# Designing a minibinder against a Tat pathway signal protein

The target is a Tat pathway signal protein from Alphaproteobacteria.

Target sequence: MSVAAVVALLLPQAVRAQDAPSLTLELNKLEPVAAANGAGPGCRAYLVANDPEGGPKLDALRLDLVLFGTDGVIARRIALDVGPVSPGRTQVRPFELRDVACDSLGQILVNDALICKAGGADQTDCLDRVKTTSRVSTKLVR

Starting binder sequence: QDLPDYGMAYPLGGDIEKVIKTMLWQIQIQYEKYKKEGYTFEEFLKEFLKKGIITKEEFELILEAYKKQQKEKQ

Co-folded model of the target and the binder:
């Protein structure tokens, strides 16, 4: 009589919550950028990416972002290359918005993931695994 | 924490010239403090290539656009 098969069935109940999307994107800070180099005033955004309990490393992340003015009207649509996101870490990714004053930004929508790779493979439904938050008056939404 | 771990923002649907112009503008802003530390623009831009923030093709186009911009100032 084999008891080993019954014991194996009772042990491998691993919770798959750690494989669920765990990437948090936080809009942490906005800094004015002075007009220069042929552009009007701009805005430096500090995006904080945290993937502490994800599965494989996020190798590439490119986001389709829609920028809304404080009047709720779409002002810009941009791509943002966030870069790789390492598991178990918090990483800051500053980027600059050309010809966009910081106080003009009411909301940033993460509209789509144009590139999302993990473990060497393209990920479908990447945004379903992303949480967004903001520490400034500009909202970051999904 | 280590610079230059920047993101890169540019227009969606823009032609390559507009994309490169926006990338150059953004990188030049970031470069200003490293210029004071003695880095050349090309040295700074190589860090973006090394970290995979830009492709080799983008590196070449951005550097060419920078050189053209500098000639027009002279």
């Amino acid at each position: 009589m084999s008891v080993a098969a019954v014991v194996a069935l009772l042990l491998p109940q691993a919770v798959r919550a750690q494989d669920a999307p765990s990437l948090t994107l936080e809009l942490n800070k906005l800094e004015p950028v002075a007009a220069a180099n042929g552009a009007g005033p701009g805005c430096r955004a500090y995006l904080v990416a945290n993937d502490p309990e994800g599965g494989p490393k996020l190798d590439a992340l490119r986001l389709d972002l829609v920028l809304f003015g404080t009047d709720g009207v779409i002002a810009r649509r941009i791509a943002l290359d966030v870069g790789p996101v390492s598991p178990g870490r918090t990483q800051v990714r500053p980027f600059e918005l050309r010809d966009v004053a910081c106080d003009s930004l009411g909301q940033i929508l993460v509209n789509d993931a144009l590139i999302c790779k993990a473990g060497g493979a393209d990920q479908t439904d990447c945004l379903d695994r992303v949480k967004t938050t903001s520490r400034v008056s500009t909202k970051l939404v999904r | 924490q280590d610079l230059p771990d920047y993101g890169m923002a540019y227009p969606l649907g823009g032609d390559i010239e507009k994309v490169i112009k926006t990338m150059l503008w953004q990188i030049q802003i970031q470069y200003e403090k490293y210029k004071k530390e003695g880095y050349t623009f090309e040295e700074f831009l190589k860090e973006f290539l090394k970290k995979g923030i830009i492709t080799k093709e983008e590196f070449e186009l951005i550097l060419e656009a920078y050189k053209k911009q500098q000639k027009e100032k002279q």

All structures here are computed models, and all binding outcomes are predictions drawn from them, not measurements.

## Trial 1: aspartate 5 to leucine, isoleucine 29 to tyrosine, glutamine 30 to histidine

By your best estimate, do these binder mutations strengthen, weaken or preserve binding?

Prediction: They weaken it greatly, by this estimate. In the starting binder, loop residue Asp5 and helix residue Ile29 only graze the target, while Gln30, also helical, hydrogen-bonds to target Glu96. The variant has no reliable modeled placement, so its contacts are unknown. The starting sequence remains the working design, the best so far.

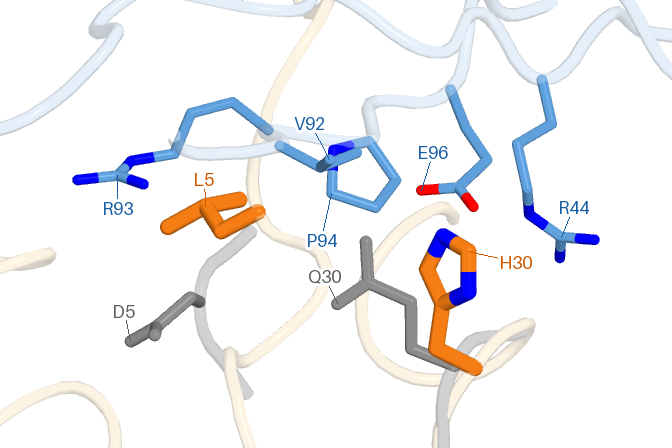
Aspartate 5 to leucine and glutamine 30 to histidine near target Arg93 and Glu96, overlaid on the earlier pose, with old side chains gray, new ones orange and target residues blue. Throughout, dashed lines are the polar contacts of just the one model drawn; the text goes by what most predictions agree on, which may be fewer bonds.

## Trial 2: methionine 8 to tyrosine, tyrosine 10 to glutamine, lysine 21 to glutamine

With these swapped in, does the binder hold on any differently?

Prediction: Yes, it loses some hold. Binder strand positions 8 and 10 keep their backbone hydrogen bonds to target Asp81 and Ala79. However, Gln10 lacks the tyrosine's hydrogen bonds to target Arg62 and Asp81 and its packing on Ala79 and Asp81, a plausible cost. In the helix, Gln21 removes a positive charge beside target Arg98 but hardly reaches that residue.

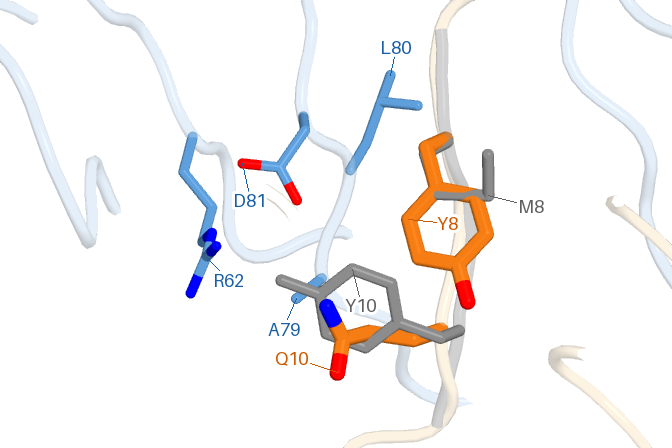
Tyrosine 10 to glutamine and methionine 8 to tyrosine, with target Arg62, Ala79 and Asp81.

## Trial 3: tyrosine 6 to phenylalanine, glycine 7 to alanine, tyrosine 10 to glutamine

Is this a stronger binder than the working design, or a weaker one?

Prediction: A weaker one. In the binder's loop, Phe6 still rests on target Pro94, and Ala7 keeps the backbone bond to Pro94 while adding packing on target Leu80 and Phe95. Gln10 again retains only its backbone bond, which may outweigh that gain.

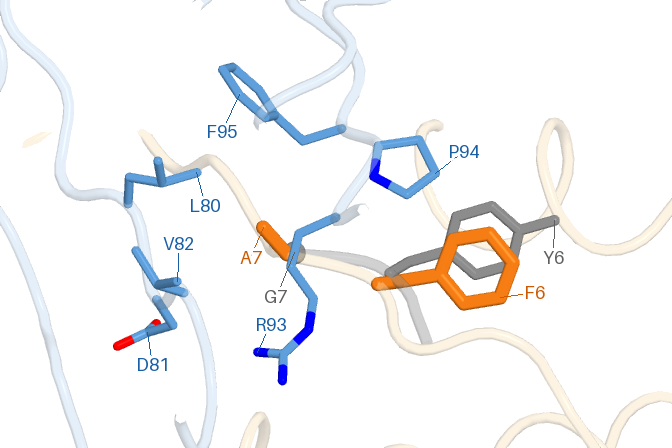
Glycine 7 to alanine and tyrosine 6 to phenylalanine, with target Leu80, Pro94 and Phe95.

## Trial 4: tyrosine 6 to arginine, leucine 12 to valine, isoleucine 29 to arginine

Is this variant predicted to strengthen or weaken binding?

Prediction: To weaken it sharply, with no dependable pose. The binder's loop residue Leu12 normally nestles against target Asp64, Arg77, Ile78 and Leu114, and bonds to the Arg77 backbone. Valine may be too short there, and two added arginines may suit this arginine-rich surface poorly.

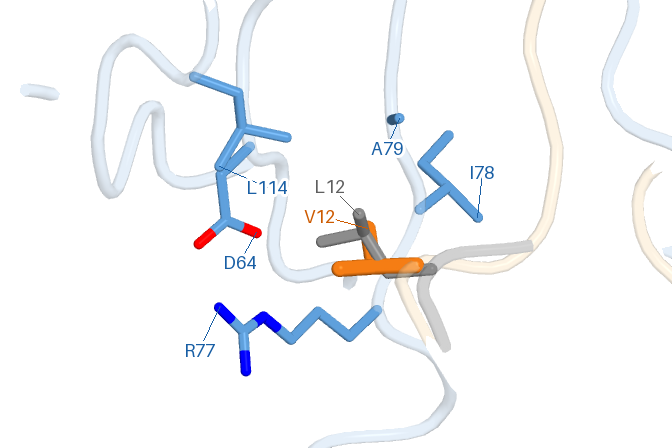
Leucine 12 to valine, with target Asp64, Arg77, Ile78 and Leu114.

## Trial 5: aspartate 5 to asparagine, leucine 12 to valine, isoleucine 29 to glutamate

Would these count as affinity-maturing changes?

Prediction: No, computed affinity erodes badly, and the binder's placement is uncertain. Val12 is again a suspect, but Glu29 also brings negative charge where isoleucine brushed target Val33, Arg44 and the acidic Glu96.

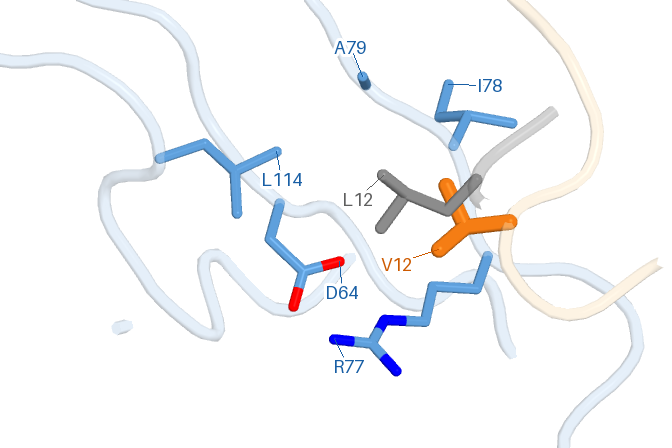
Leucine 12 to valine, with target Arg77, Ile78 and Leu114.

## Trial 6: tyrosine 10 to leucine, lysine 21 to glutamate, glutamine 26 to tyrosine

My budget only covers variants that improve binding. Does this qualify?

Prediction: It doesn't; expected binding falls steeply, and no trustworthy pose emerges. Leucine cannot make Tyr10's side-chain hydrogen bonds, and a bulky tyrosine replaces the helix's Gln26, which bonded to the backbone of target Glu96. Any attraction between Glu21 and target Arg98 fails to compensate.

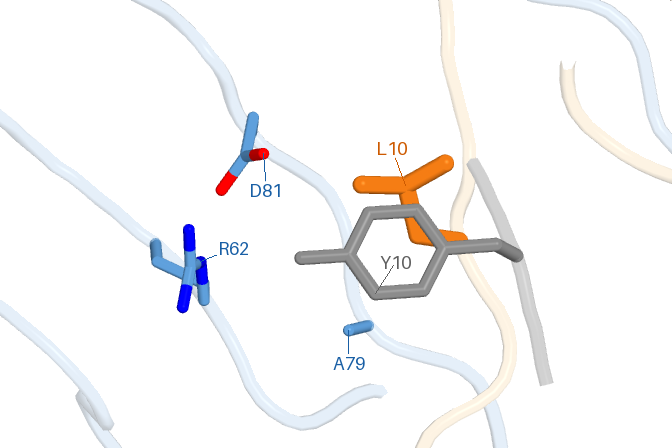
Tyrosine 10 to leucine, overlaid on the earlier pose, with target Arg62, Ala79 and Asp81.

## Trial 7: tyrosine 6 to leucine, alanine 9 to threonine, tyrosine 10 to serine

Would you estimate that these mutations strengthen, weaken or preserve binding?

Prediction: They weaken it severely, by this estimate, leaving the pose unresolved. Binder positions 6 and 10 both lose rings that lay against the target. Threonine also enlarges strand residue Ala9, which lightly touches target residues 78–80 and 95–97 and may have little spare room.

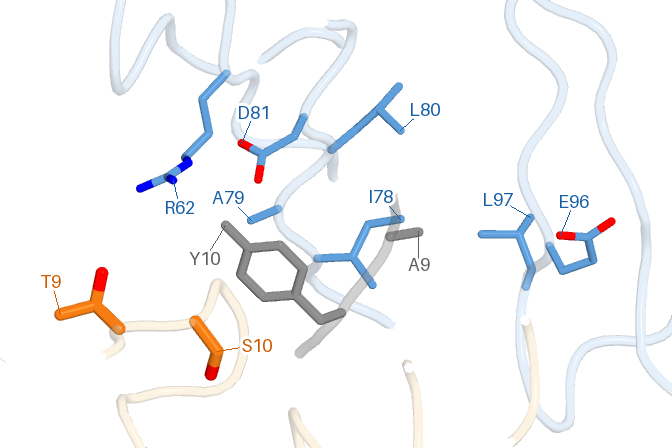
Alanine 9 to threonine and tyrosine 10 to serine, overlaid on the earlier pose, with target Arg62, Ile78, Asp81 and Leu97.

## Trial 8: glycine 7 to asparagine, leucine 12 to glycine, isoleucine 29 to alanine

Does swapping these in change the binder's hold?

Prediction: Yes, it loses much of its hold and has no convincing placement. Gly12 has no side chain to pack with, and Ala29 trims more hydrophobic surface. Asn7 adds polar bulk where the binder's backbone met target Pro94. Any of these could contribute.

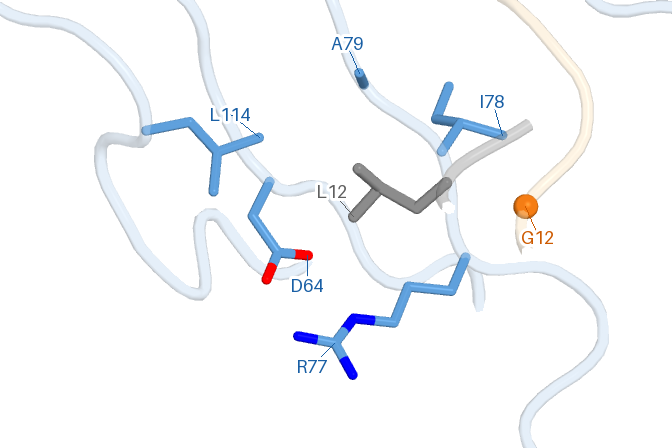
Leucine 12 to glycine, overlaid on the earlier pose, with target Asp64, Arg77, Ile78 and Leu114.

## Trial 9: aspartate 5 to phenylalanine, tyrosine 6 to phenylalanine, tyrosine 10 to aspartate

Which describes this variant better, a stronger binder or a weaker one?

Prediction: A much weaker one, without a credible pose. Asp10 would put a short, negative side chain where tyrosine bonded to target Asp81, so repulsion is plausible. The effects of the two loop phenylalanines cannot be separated out.

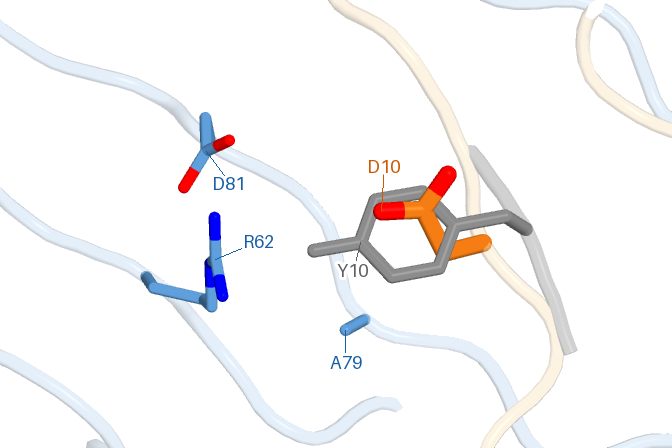
Tyrosine 10 to aspartate, with target Arg62, Ala79 and Asp81.

## Trial 10: tyrosine 6 to arginine, methionine 8 to lysine, lysine 21 to alanine

Should we expect stronger or weaker binding?

Prediction: Far weaker, and the model cannot place the binder reliably. Arg6 replaces the ring on target Pro94 with a positive charge, possibly unwelcome near target Arg93. Lys8 adds another charge in the pairing strand, and Ala21 removes the side chain that leaned on target Arg98.

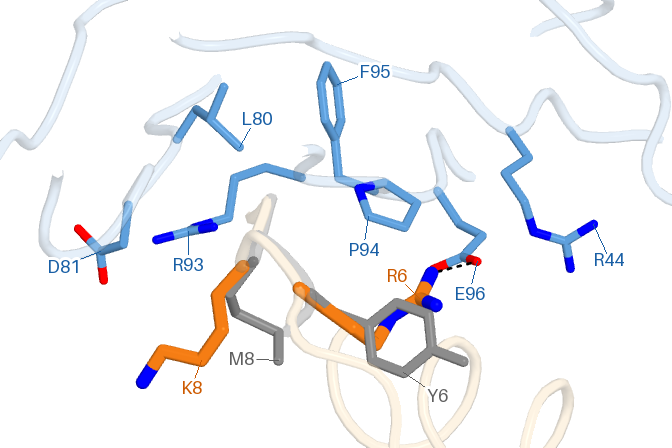
Tyrosine 6 to arginine and methionine 8 to lysine, with target Asp81, Arg93 and Pro94.

## Trial 11: aspartate 5 to tyrosine, lysine 21 to histidine, threonine 22 to leucine

Do these mutations mature affinity?

Prediction: No, modeled affinity erodes heavily, and the pose is in doubt. Binder Lys21 and Thr22 both lay against target Arg98, so reshaping them together may spoil that fit. Tyr5 also adds a large ring where aspartate only skimmed target residues 92–94.

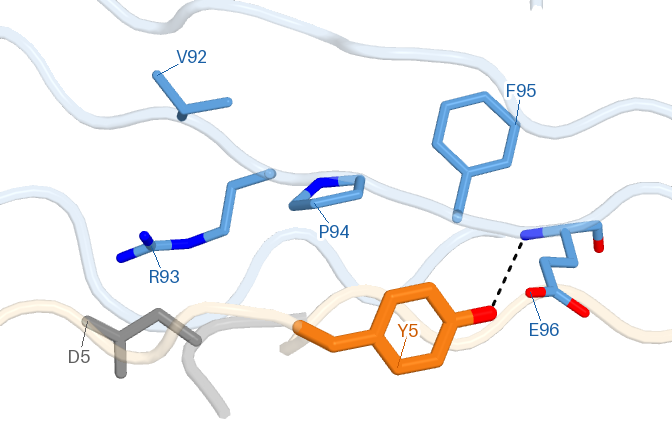
Aspartate 5 to tyrosine, with target Val92, Arg93 and Pro94.

## Trial 12: aspartate 5 to threonine, lysine 21 to glutamine, isoleucine 53 to valine

If I can only fund improvements in binding, does this qualify?

Prediction: It qualifies; expected binding goes up. Thr5 now packs against target Arg93. Gln21 removes the like-charge pairing with target Arg98 and hydrogen-bonds to it through the binder's backbone. Loop residue Val53 stays peripheral, near target Asp81 and Gly83, while binder Gln26 loses its bond and packing with target Glu96.

Better packing and less repulsion may explain the gain, though no single mutation can be credited. All three enter the working design.

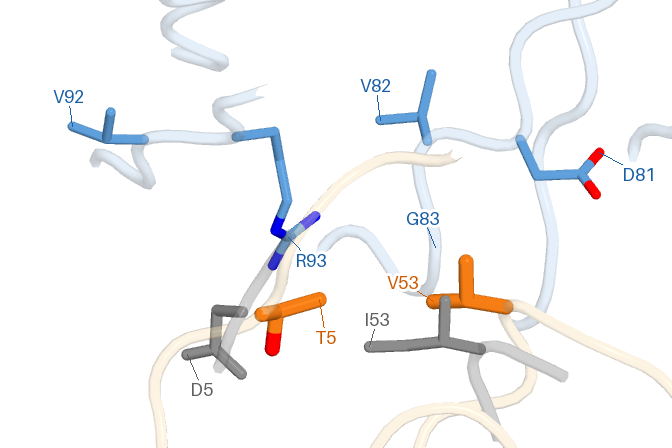
Aspartate 5 to threonine and isoleucine 53 to valine, with target Asp81, Gly83 and Arg93.

## Trial 13: proline 11 to leucine

What is your estimate: is binding strengthened, weakened or preserved?

Prediction: Greatly weakened, by this estimate. Strand residue Pro11 only brushed target Arg77 and Ile78. Leucine reaches target Arg76, and the binder's helix gains some packing, but Tyr10 stops packing on target Asp81 and Leu12 on target Leu114. Proline's rigidity may keep both neighbors in position.

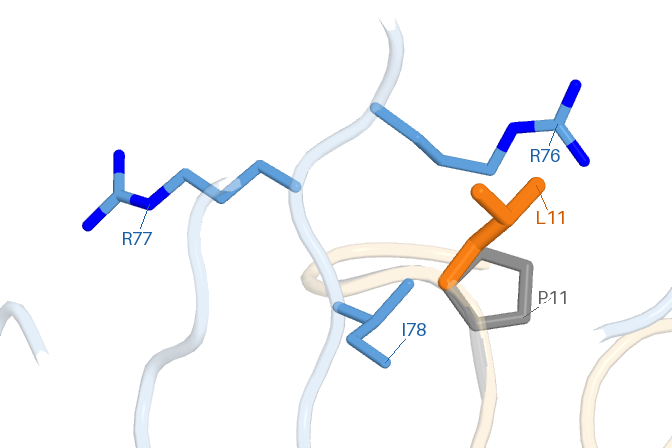
Proline 11 to leucine, with target Arg76, Arg77 and Ile78.

## Trial 14: threonine 5 to aspartate, tyrosine 10 to glycine, leucine 12 to aspartate

Does this variant hold the target any differently?

Prediction: Yes, it loses hold drastically, with no dependable pose. The mutations remove the threonine that packed on target Arg93, strip away Tyr10's ring, and put an acid at Leu12's site beside target Asp64 and Leu114. Each could be costly.

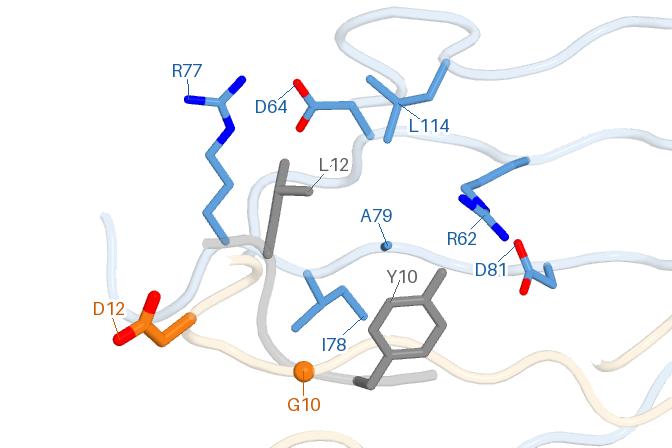
Leucine 12 to aspartate and tyrosine 10 to glycine, overlaid on the earlier pose, with target Arg62, Asp64, Asp81 and Leu114.

## Trial 15: alanine 9 to methionine

Is this binder stronger or weaker than the working design?

Prediction: Much weaker, and its placement is unresolved. Ala9 sits close to two target strands, around Ile78 and Phe95. A longer side chain probably does not fit, which agrees with the Thr9 result in trial 7.

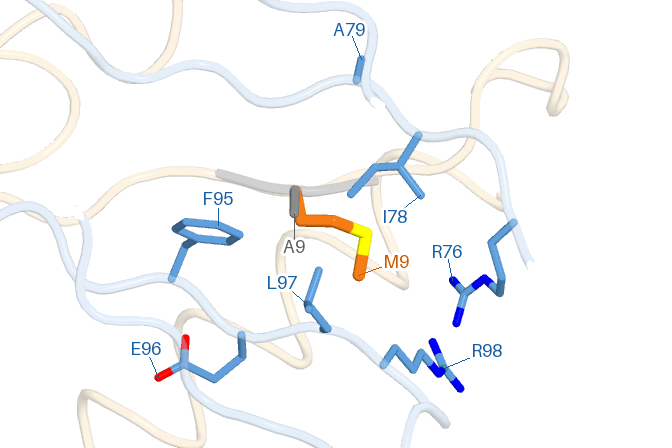
Alanine 9 to methionine, with target Ile78, Phe95 and Leu97.

## Trial 16: isoleucine 29 to alanine, glutamine 30 to leucine, valine 53 to isoleucine

Are these mutations predicted to strengthen or weaken binding?

Prediction: To weaken it substantially. Leu30 still packs on target Glu96 but cannot supply glutamine's hydrogen bond, perhaps leaving that acid short of a partner. Ala29 withdraws from target Val33 and Arg44, and binder Thr22 stops packing on target Arg98. Ile53 remains marginal.

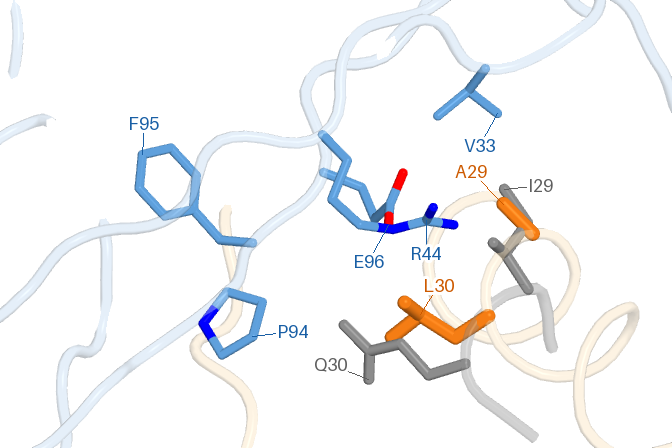
Glutamine 30 to leucine and isoleucine 29 to alanine, with target Val33, Arg44 and Glu96.

## Trial 17: glutamine 26 to histidine

Would this be an affinity-maturing change?

Prediction: No, computed affinity drops steeply, and no reliable pose is found. In the working design, Gln26 only grazes target Phe95 and Glu96, so its contacts do not explain the drop. A ring may fit poorly here, as the Tyr26 variant also suggests.

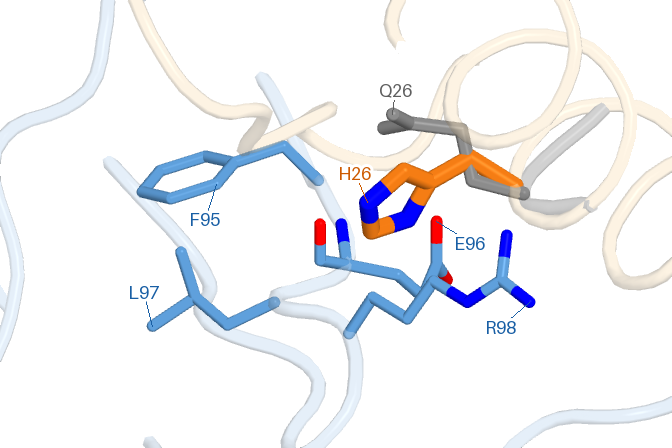
Glutamine 26 to histidine, overlaid on the earlier pose, with target Phe95 and Glu96.

## Trial 18: tyrosine 10 to histidine

Does this qualify for a budget reserved for better binders?

Prediction: It doesn't; expected binding goes far down. His10 keeps the backbone bond and packing with target Ala79, but loses both side-chain hydrogen bonds and the packing on target Asp81. Renewed contact between binder Gln26 and target Glu96 does not compensate. This isolated mutation suggests that tyrosine's reach and hydroxyl matter.

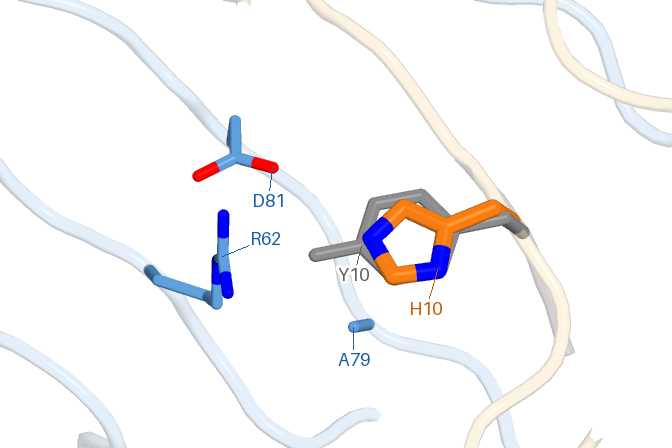
Tyrosine 10 to histidine, with target Arg62, Ala79 and Asp81.

## Trial 19: tyrosine 6 to phenylalanine

By your estimate, does this strengthen, weaken or preserve binding?

Prediction: It strengthens it, by this estimate, and Phe6 joins the working design. Both rings pack on target Pro94, so the contacts do not explain the gain; perhaps shedding a hydroxyl suits this nonpolar spot. In trials 3 and 9, accompanying mutations, including the loss of Tyr10, may have masked the benefit.

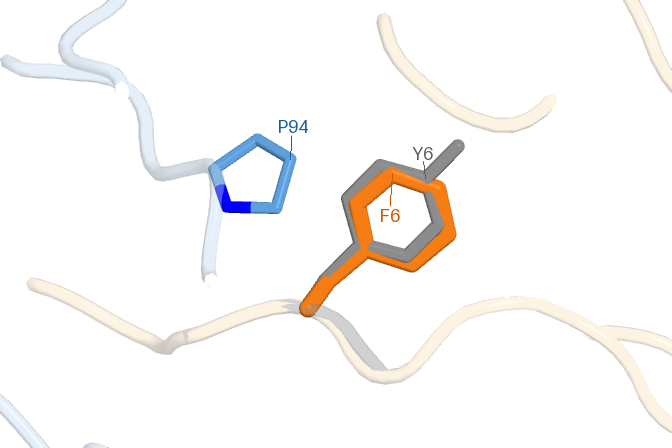
Tyrosine 6 to phenylalanine, with target Pro94.

## The resulting design

The best design carries aspartate 5 to threonine, tyrosine 6 to phenylalanine, lysine 21 to glutamine and isoleucine 53 to valine. It is predicted to bind far better than the start, with a confidently modeled interface.

Final binder sequence: QDLPTFGMAYPLGGDIEKVIQTMLWQIQIQYEKYKKEGYTFEEFLKEFLKKGVITKEEFELILEAYKKQQKEKQ

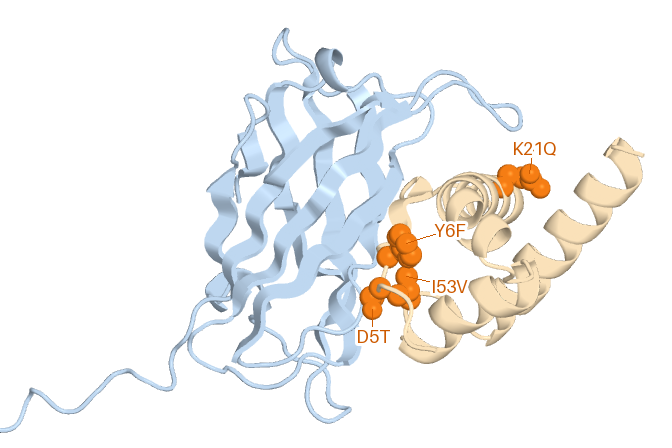
The final complex, with the target pale blue, the binder pale orange and side chains that differ from the start as orange spheres.

## What this target wants from a binder

The predictions favor a binder loop and strand whose positions 7, 8, 10 and 12 make backbone hydrogen bonds to target Pro94, Asp81, Ala79 and Arg77, respectively. Single mutations support a nonpolar ring at binder position 6, a small alanine at 9, proline at 11, and tyrosine at 10 to bridge target Arg62 and Asp81. Combined mutations suggest threonine at 5 and leucine at 12.

On the binder's helix, they favor neutral Gln21 and Thr22 beside target Arg98, Gln26 and Gln30 against target Glu96, and Ile29 on target Val33. Binder Trp25, never varied, packs on target Ala39 and residues 96–98 and bonds to the backbone of target Ala36.

The predictions disfavor replacing the binder's Tyr10 or Pro11, enlarging Ala9 or putting a ring at 26. More tentatively, they discourage shrinking Leu12, losing Gln30's hydrogen bond, or adding positive charge near the target's arginines.